Substitutions in a nanobody designed against RNA polymerase subunit Rpo11

Target, DNA-directed RNA polymerase subunit Rpo11: MKVEILEYNGPEIKIKVDENHTLCNLLVDEIRRDKAVVVSTYKREHPLKNEFIILIKTRAKDTKKVLKEGIERTIERLNEFLKAFESS

Starting nanobody: QVQLVESGGGLVQAGGTLKLSCAASGSGASILLGAWYRQAPGKQRELVASIATELVIRYADSVKGRFTISKDNAENTLYLRMNSLKPEDTAVYYCKAYVYYYDDAPNYWGQGTQVTVSS

A model of the two together, with the target as the first chain:
């Protein structure tokens, strides 16, 4: 997963990622579980490319911290999925 | 319909290197999870490596440090780079992928590619 920061000002961050709908949805959902988060959404940038824009807004919490913690939880979930996939 | 097409197998001397490729054919297909398995003659198929993202990778102990799994999302291709090959690595190598396609995400298997490591 390649991550490019497009905009950042503390409580707001916009990033571009080169992943898929399922991974973007999982990440956005994990971030949304942090009670400081007001907005956690994603959209496909181009219909024919695996490039997605993620927008995160918080009341005051640093969005870089929120993103880091959300990625860590997403990695844990992906490890669980990968173990299940290996046995299927 | 999605097909997984393996390539890059062949005959190599011990200590050599090979790079296996597994391309998902089909417009709009996207590899979400990938793995390589191998089956030597007379043995059960075994997991070699698996990947979800560059940060979520698993290896069999027997290949750790020698093999590298990777995924190219733009090319929709799964790779296995095999360094320091040993005769014990001789097997048919199979790719497996969990592929997203039109809101359906079944598992797919390749047909296999032979790797032979001579002493």
């Amino acid at each position: 997963m390649k991550v490019e920061i497009l905009e950042y000002n503390g409580p707001e961050i916009k990033i571009k990622v080169d992943e898929n709908h399922t991974l973007c949805n999982l990440l956005v959902d994990e971030i949304r579980r942090d009670k400081a988060v007001v907005v956690s959404t994603y959209k496909r940038e181009h219909p024919l490319k695996n490039e997605f824009i993620i927008l995160i807004k918080t009341r005051a919490k640093d969005t870089k911290k929120v993103l880091k913690e959300g990625i860590e939880r997403t990695i844990e979930r992906l490890n669980e999925f990968l173990k299940a996939f290996e046995s299927s | 319909q999605v097909q997984l097409v393996e390539s890059g197998g062949g005959l190599v001397q011990a200590g050599g290197t090979l790079k296996l490729s597994c391309a998902a054919s089909g417009s709009g297909a996207s590899i979400l999870l990938g793995a390589w398995y191998r089956q030597a003659p007379g043995k059960q198929r075994e997991l070699v490596a698996s990947i979800a993202t560059e940060l979520v990778i698993r290896y069999a102990d027997s290949v750790k440090g020698r093999f590298t799994i990777s995924k190219d999302n733009a090319e929709n291709t799964l790779y296995l780079r095999m360094n320091s090959l040993k005769p014990e690595d001789t097997a048919v190598y199979y790719c497996k992928a969990y592929v997203y396609y039109y809101d359906d995400a079944p598992n797919y298997w390749g047909q296999g590619t032979q790797v032979t490591v001579s002493s």

The site on the target comprises a helical face from Ile75 to Glu86, nearby Ser88, the stretch from Asp18 to Leu23, and outlying residues including Met1 and Asn50. Numbering is sequential along each chain rather than by an antibody scheme, and residues are the binder's unless assigned to the target. Every structure and effect on binding described here comes from calculation, not experiment. Each mutant is built on the current lead, initially the starting nanobody.

Mutant 1. Leu32 to Met, Ser50 to Asp and Glu54 to Gln. Leu32 lies against target Asn20 and Thr22, Ser50 touches target Leu82 and hydrogen-bonds to target Glu86, and Glu54 grazes target Met1. Judged against the current lead, the mutant's predicted hold on the target is looser. Gln54 gains a hydrogen bond to the target's Met1 backbone, but Met32 loses target Asn20. Asp50 puts a negative charge beside target Glu86 in place of a hydrogen bond, a plausible cost. The mutant is dropped.

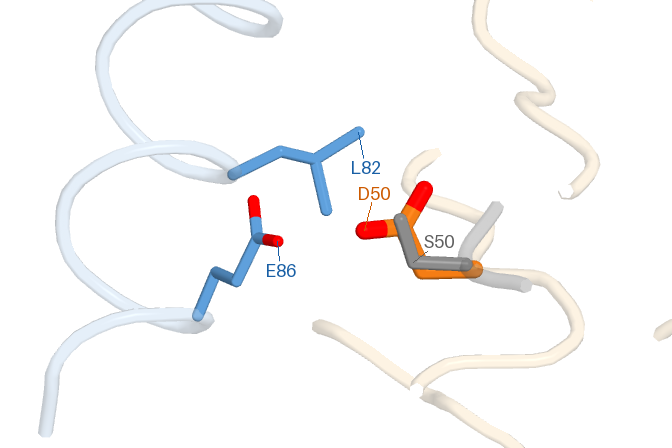
Ser50 to Asp near target Leu82 and Glu86, with the old side chain gray, the new one orange and target residues blue. Each close-up shows one of several predicted models, with close polar atoms joined by dashes; the text goes by what most predictions agree on, which may be fewer bonds.

Mutant 2. Ser50 to Gly and Ile51 to Val, in CDR2. Ser50 bonds to target Glu86, while Ile51 only brushes target Leu82. Once these substitutions are made, the modelled interaction is undermined. Val51 remains peripheral, and Gly50 has no hydroxyl to offer target Glu86, which may explain the decline. Neither is kept.

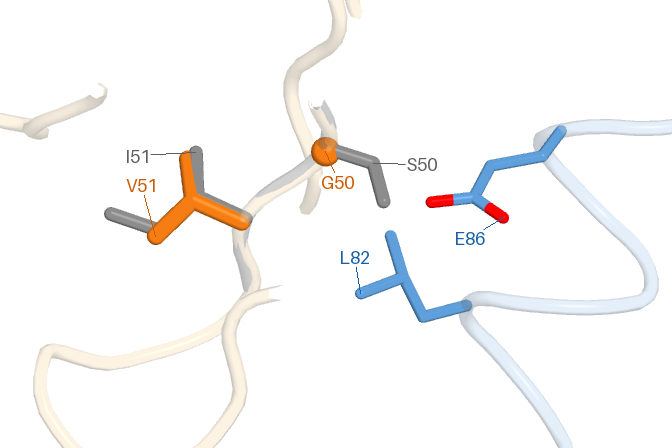
Ser50 to Gly and Ile51 to Val, with target Leu82 and Glu86.

Mutant 3. Leu33 to Ile, Thr53 to Lys and Lys96 to Val. Leu33 in CDR1 rests on target Phe81, Leu82 and Phe85, and Thr53 sits at the interface margin. Lys96 in CDR3 lies along target Phe85 and hydrogen-bonds to its backbone and to target Ser88. Together, the substitutions sharply lower predicted affinity. No reliable binding mode emerges, and the lead stands. Valine cannot make the lysine's side-chain bonds, and branching at position 33 may disturb the hydrophobic fit.

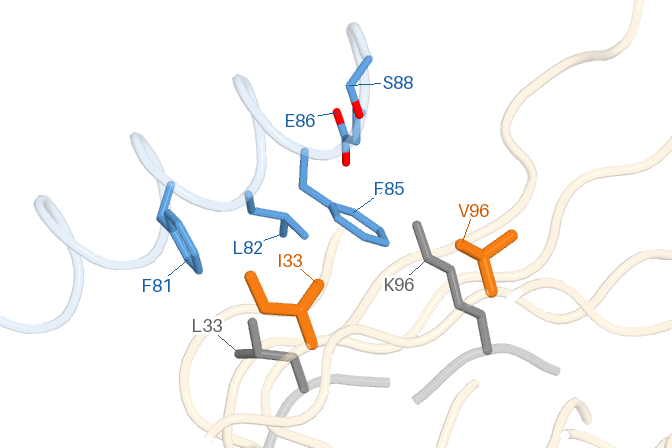
Leu33 to Ile and Lys96 to Val, with target Phe81, Leu82, Phe85, Glu86 and Ser88.

Mutant 4. Leu55 to Phe and Lys96 to Asp. Leu55 contacts target Ile75, and Lys96 engages target Phe85 and Ser88. After these substitutions, the binder is expected to bind much more loosely. Its placement is uncertain, and it is discarded. Aspartate probably cannot replace a long hydrogen-bond donor facing the target's backbone carbonyls, though Phe55 may also contribute.

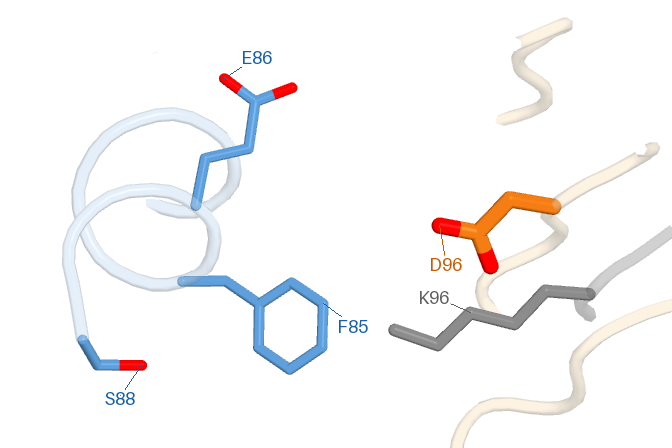
Lys96 to Asp, with target Phe85, Glu86 and Ser88.

Mutant 5. Leu32 to Tyr, Ser50 to Leu and Arg58 to Phe. Leu32 touches target Asn20 and Thr22. Ser50 hydrogen-bonds to target Glu86, with which Arg58 forms a salt bridge. There is reason to expect that these substitutions make binding far weaker. The model finds no convincing orientation, and the lead is unchanged. Stripping both polar side chains from around target Glu86 could leave its charge poorly satisfied.

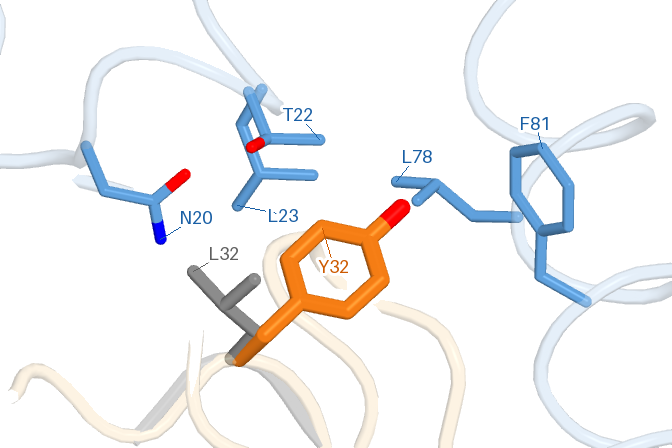
Leu32 to Tyr, overlaid on the earlier design's pose, with target Asn20, Thr22, Leu23, Leu78 and Phe81.

Mutant 6. Gly34 to Asn, Ala35 to Tyr and Asn107 to Ser. Gly34 skims target Leu82 and Phe85, Ala35 and Asn107 both contact target Phe85, and Asn107 also bonds to target Ser88. When binding is computed, this mutant binds far less strongly than the current lead. No dependable complex is obtained, perhaps because larger residues at 34 and 35 crowd target Phe85. None is retained.

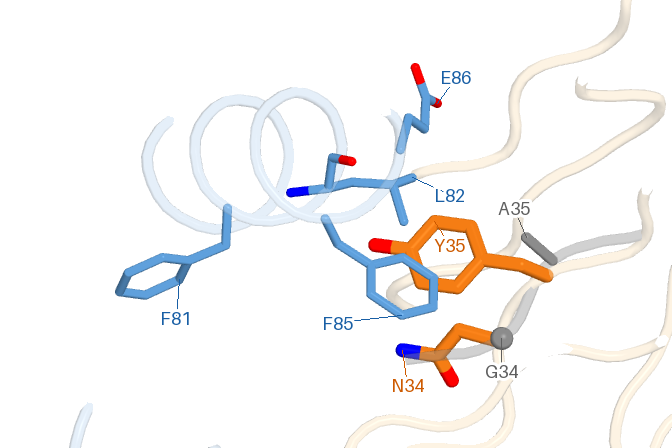
Ala35 to Tyr and Gly34 to Asn, overlaid on the earlier design's pose, with target Phe81, Leu82, Phe85 and Glu86.

Mutant 7. Ile51 to Trp and Lys96 to Phe. Ile51 hardly reaches target Leu82, whereas Lys96 bonds to target Phe85 and Ser88. Against the current lead, the predicted hold is much looser. This mutant also lacks a trustworthy pose and is dropped. Every replacement of Lys96 removes its amine, suggesting that this group matters, although each comes with other substitutions.

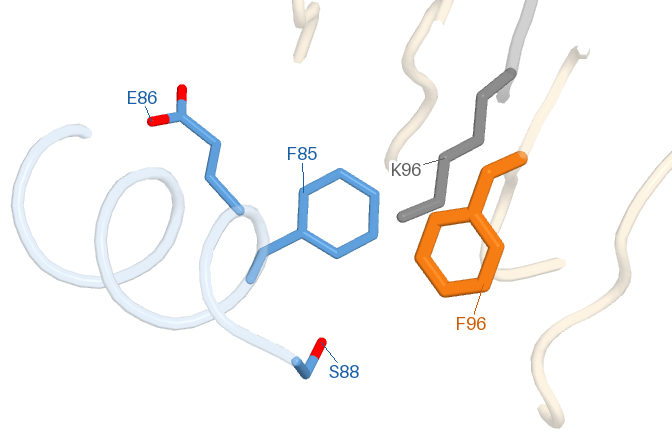
Lys96 to Phe, with target Phe85, Glu86 and Ser88.

Mutant 8. Ser30 to Ala and Leu32 to Arg. Ser30 lightly touches target Asn20 and Asn50, and Leu32 lies against target Asn20 and Thr22. With both made, the modelled interaction is essentially preserved. Ala30 makes no lasting contact, Arg32 hydrogen-bonds to target Thr22, and Asn73 loses its bond to the target's Asp18 backbone. Gains and losses may cancel, and the lead stays.

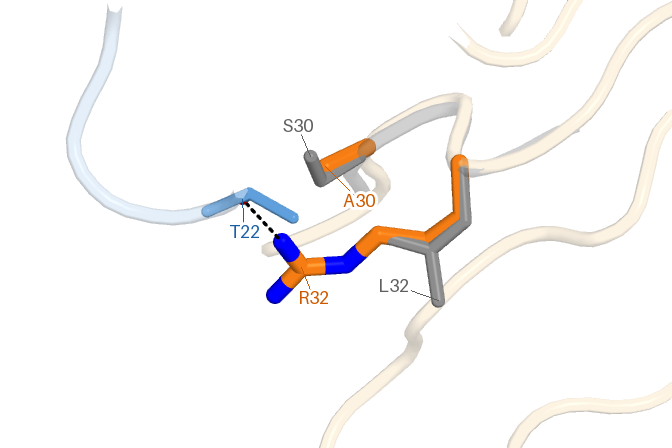
Leu32 to Arg and Ser30 to Ala, with the old binder overlaid on the new pose beside target Thr22.

Mutant 9. Tyr98 to Leu and Tyr100 to Glu, in CDR3. Tyr98 contacts target Phe85, while Tyr100 has no persistent partner. The pair raises predicted affinity. Leu98 keeps the contact with target Phe85, and Glu100 adds a hydrogen bond to target Thr22. That residue lies near the start of a helix, where a carboxylate is often well accommodated, so the new bond is a likely contributor. This mutant becomes the current lead.

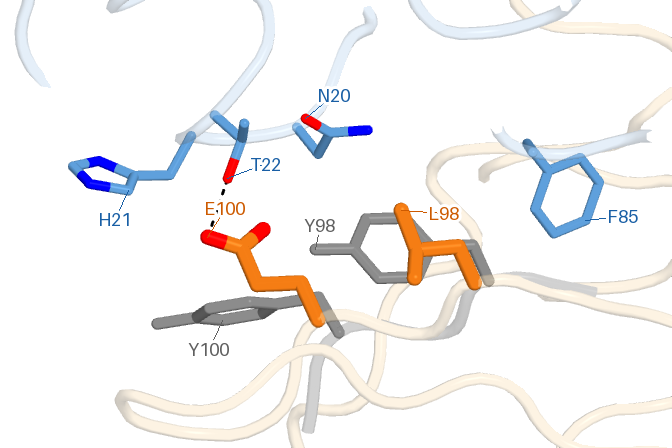
Tyr100 to Glu and Tyr98 to Leu, with target Asn20, His21, Thr22 and Phe85.

Mutant 10. Tyr101 to Gln and Asp104 to Glu. Neither original residue consistently touches the target. After the change, the binder is expected to bind about as before. The new side chains also stay clear of the target, which probably explains the indifference. They are not carried forward.

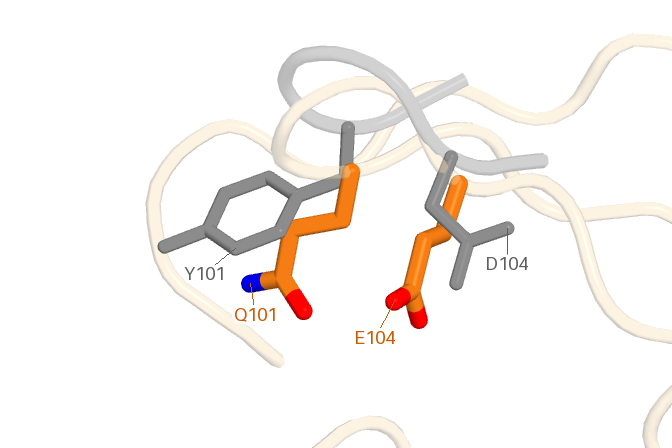
Tyr101 to Gln and Asp104 to Glu, with no target residue near enough to be drawn.

Mutant 11. Leu32 to Ile, Asp103 to Gly and Pro106 to His. Leu32 meets target Asn20 and Thr22, while the other two make no stable contact. There is reason to expect that this combination makes binding much stronger. Ile32 retains only target Thr22, and Gly103 and His106 remain unengaged. Elsewhere, Ser30 bonds to target Asn50, Glu100 settles against target His21, and Glu54 nears the like-charged target Glu19. The loops may be seated better, but the contacts do not explain so large a gain. All three substitutions enter the lead.

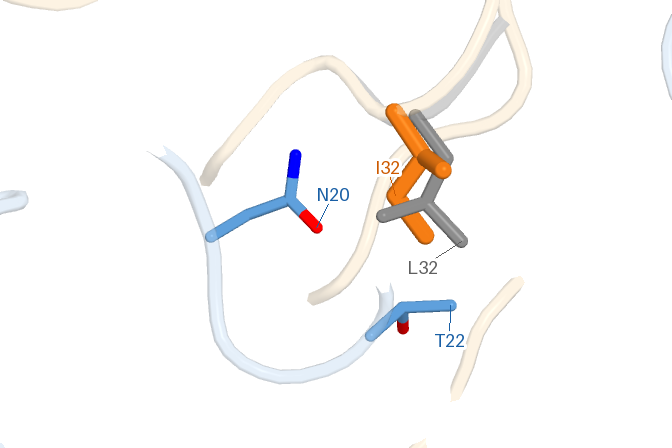
Leu32 to Ile, with target Asn20 and Thr22.

Mutant 12. Ser30 to Leu and Gly34 to Glu. Ser30 now hydrogen-bonds to target Asn50, and Gly34 skims target Leu82 and Phe85. This mutant is computed to bind far less strongly than the current lead. Leu30 rests on target Asn20 instead, Ile32 leaves target Thr22, and the salt bridge from Lys71 to target Glu19 disappears. Added bulk at either position may displace CDR1. Both substitutions are discarded.

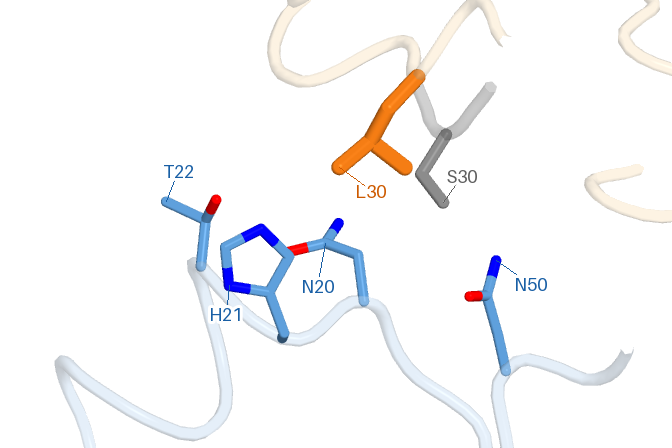
Ser30 to Leu, with target Asn20, His21, Thr22 and Asn50.

Mutant 13. Ala29 to Val and Ser30 to Gly. Ala29 grazes target Asn50, to which Ser30 is bonded. Judged against the current lead, the predicted hold is firmer. The serine's bond is gone, but the backbones of Val29 and Ile31 now hydrogen-bond to target Asn50 and Asn20, respectively, and Asn73 contacts target Glu19. Glycine's flexibility may let the main chain approach these polar partners. This becomes the current lead.

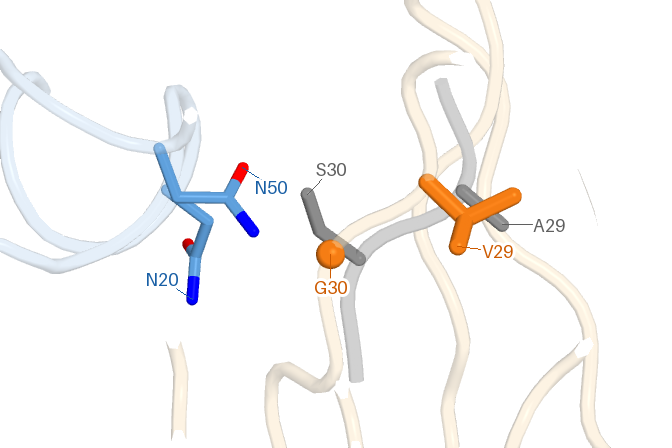
Ser30 to Gly and Ala29 to Val, with target Asn20 and Asn50.

Mutant 14. Ile32 to Thr and Leu55 to Ile. The original residues touch target Thr22 and Ile75, respectively. Once they are replaced, the modelled interaction is weakened. Both contacts persist, and Thr32 also reaches target Asn20, so the contacts leave the decline unexplained. The lead is retained.

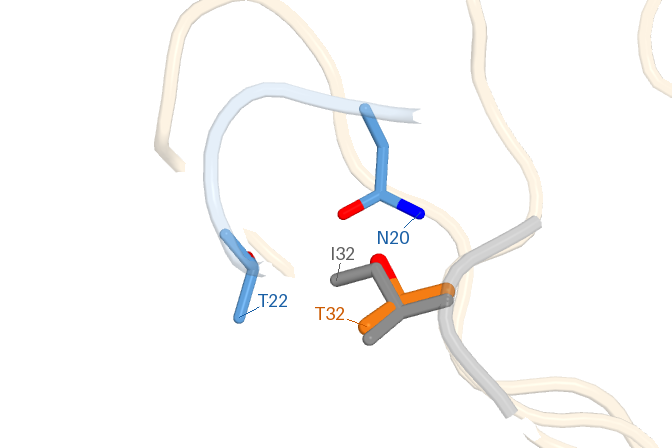
Ile32 to Thr, with target Asn20 and Thr22.

Mutant 15. Glu54 to Pro and Glu100 to Asn. Glu54 bonds to the target's Met1 backbone, and Glu100 to the backbone of target His21 and Thr22 as well as the threonine's side chain. The substitutions greatly lower predicted affinity. Pro54 merely rests on target Met1, Asn100 scarcely reaches target Thr22, and the contacts of Val29 with target Asn50 and Leu33 with target Phe81 lapse. Asparagine is probably too short, and lacks the charge, to replace glutamate here. The mutant is dropped.

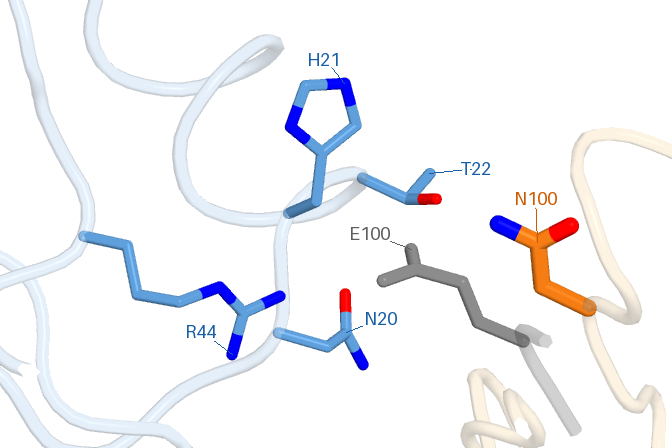
Glu100 to Asn, with target Asn20, His21, Thr22 and Arg44.

Mutant 16. Ile51 to Val and Glu100 to Thr. Ile51 brushes target Leu82, and Glu100 bonds to target His21 and Thr22. After these substitutions, the binder is expected to bind far more loosely. Val51 stays peripheral, Thr100 loses the hydrogen bonds, and Asn73 no longer lies against target Asp18 and Glu19. Loss of the carboxylate again seems the likelier cause, though Val51 also appears in the unfavorable mutant 2. Neither is kept.

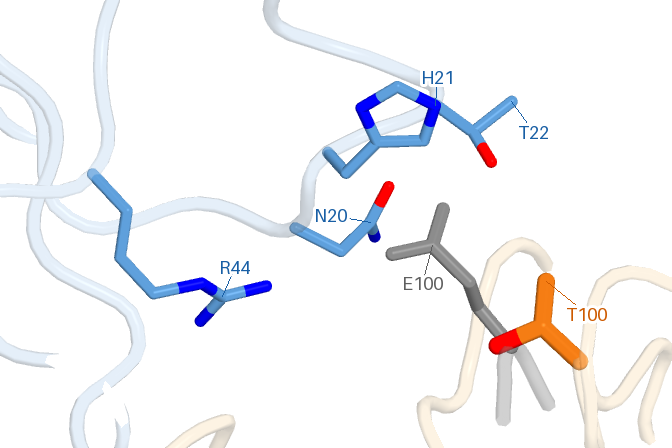
Glu100 to Thr, with target Asn20, His21, Thr22 and Arg44.

The best design is mutant 13, which has a confidently modelled interface and is predicted to bind far more strongly than the starting nanobody. It carries Val29, Gly30, Ile32, Leu98, Glu100, Gly103 and His106.

Final sequence: QVQLVESGGGLVQAGGTLKLSCAASGSGVGIILGAWYRQAPGKQRELVASIATELVIRYADSVKGRFTISKDNAENTLYLRMNSLKPEDTAVYYCKALVEYYGDAHNYWGQGTQVTVSS

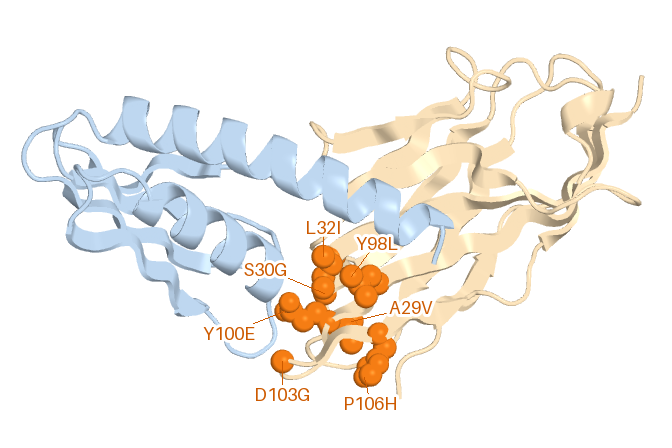
The whole final complex, with the target pale blue, the binder pale orange and side chains that differ from the start as orange spheres.

The predictions favor nonpolar cover for the target's helical face: Leu33, Ala35 and Leu98 around target Phe85, and Ala52, Leu55 and Val56 along target Ile75 and Leu78. They also favor matched polar partners: Ser50 and Arg58 for target Glu86, the long donor Lys96 for target Phe85 and Ser88, and the Glu100 carboxylate for target His21 and Thr22. In CDR1, the preferred combination has Ile32 against target Thr22 and a small residue at 30, with the neighboring backbone bonding to target Asn20 and Asn50. The predictions argue against bulk at positions 30, 34 and 35, an acid facing target Glu86, and removal of Ser50, Lys96 or Glu100. Because no substitution is tested alone, these individual preferences remain inferences.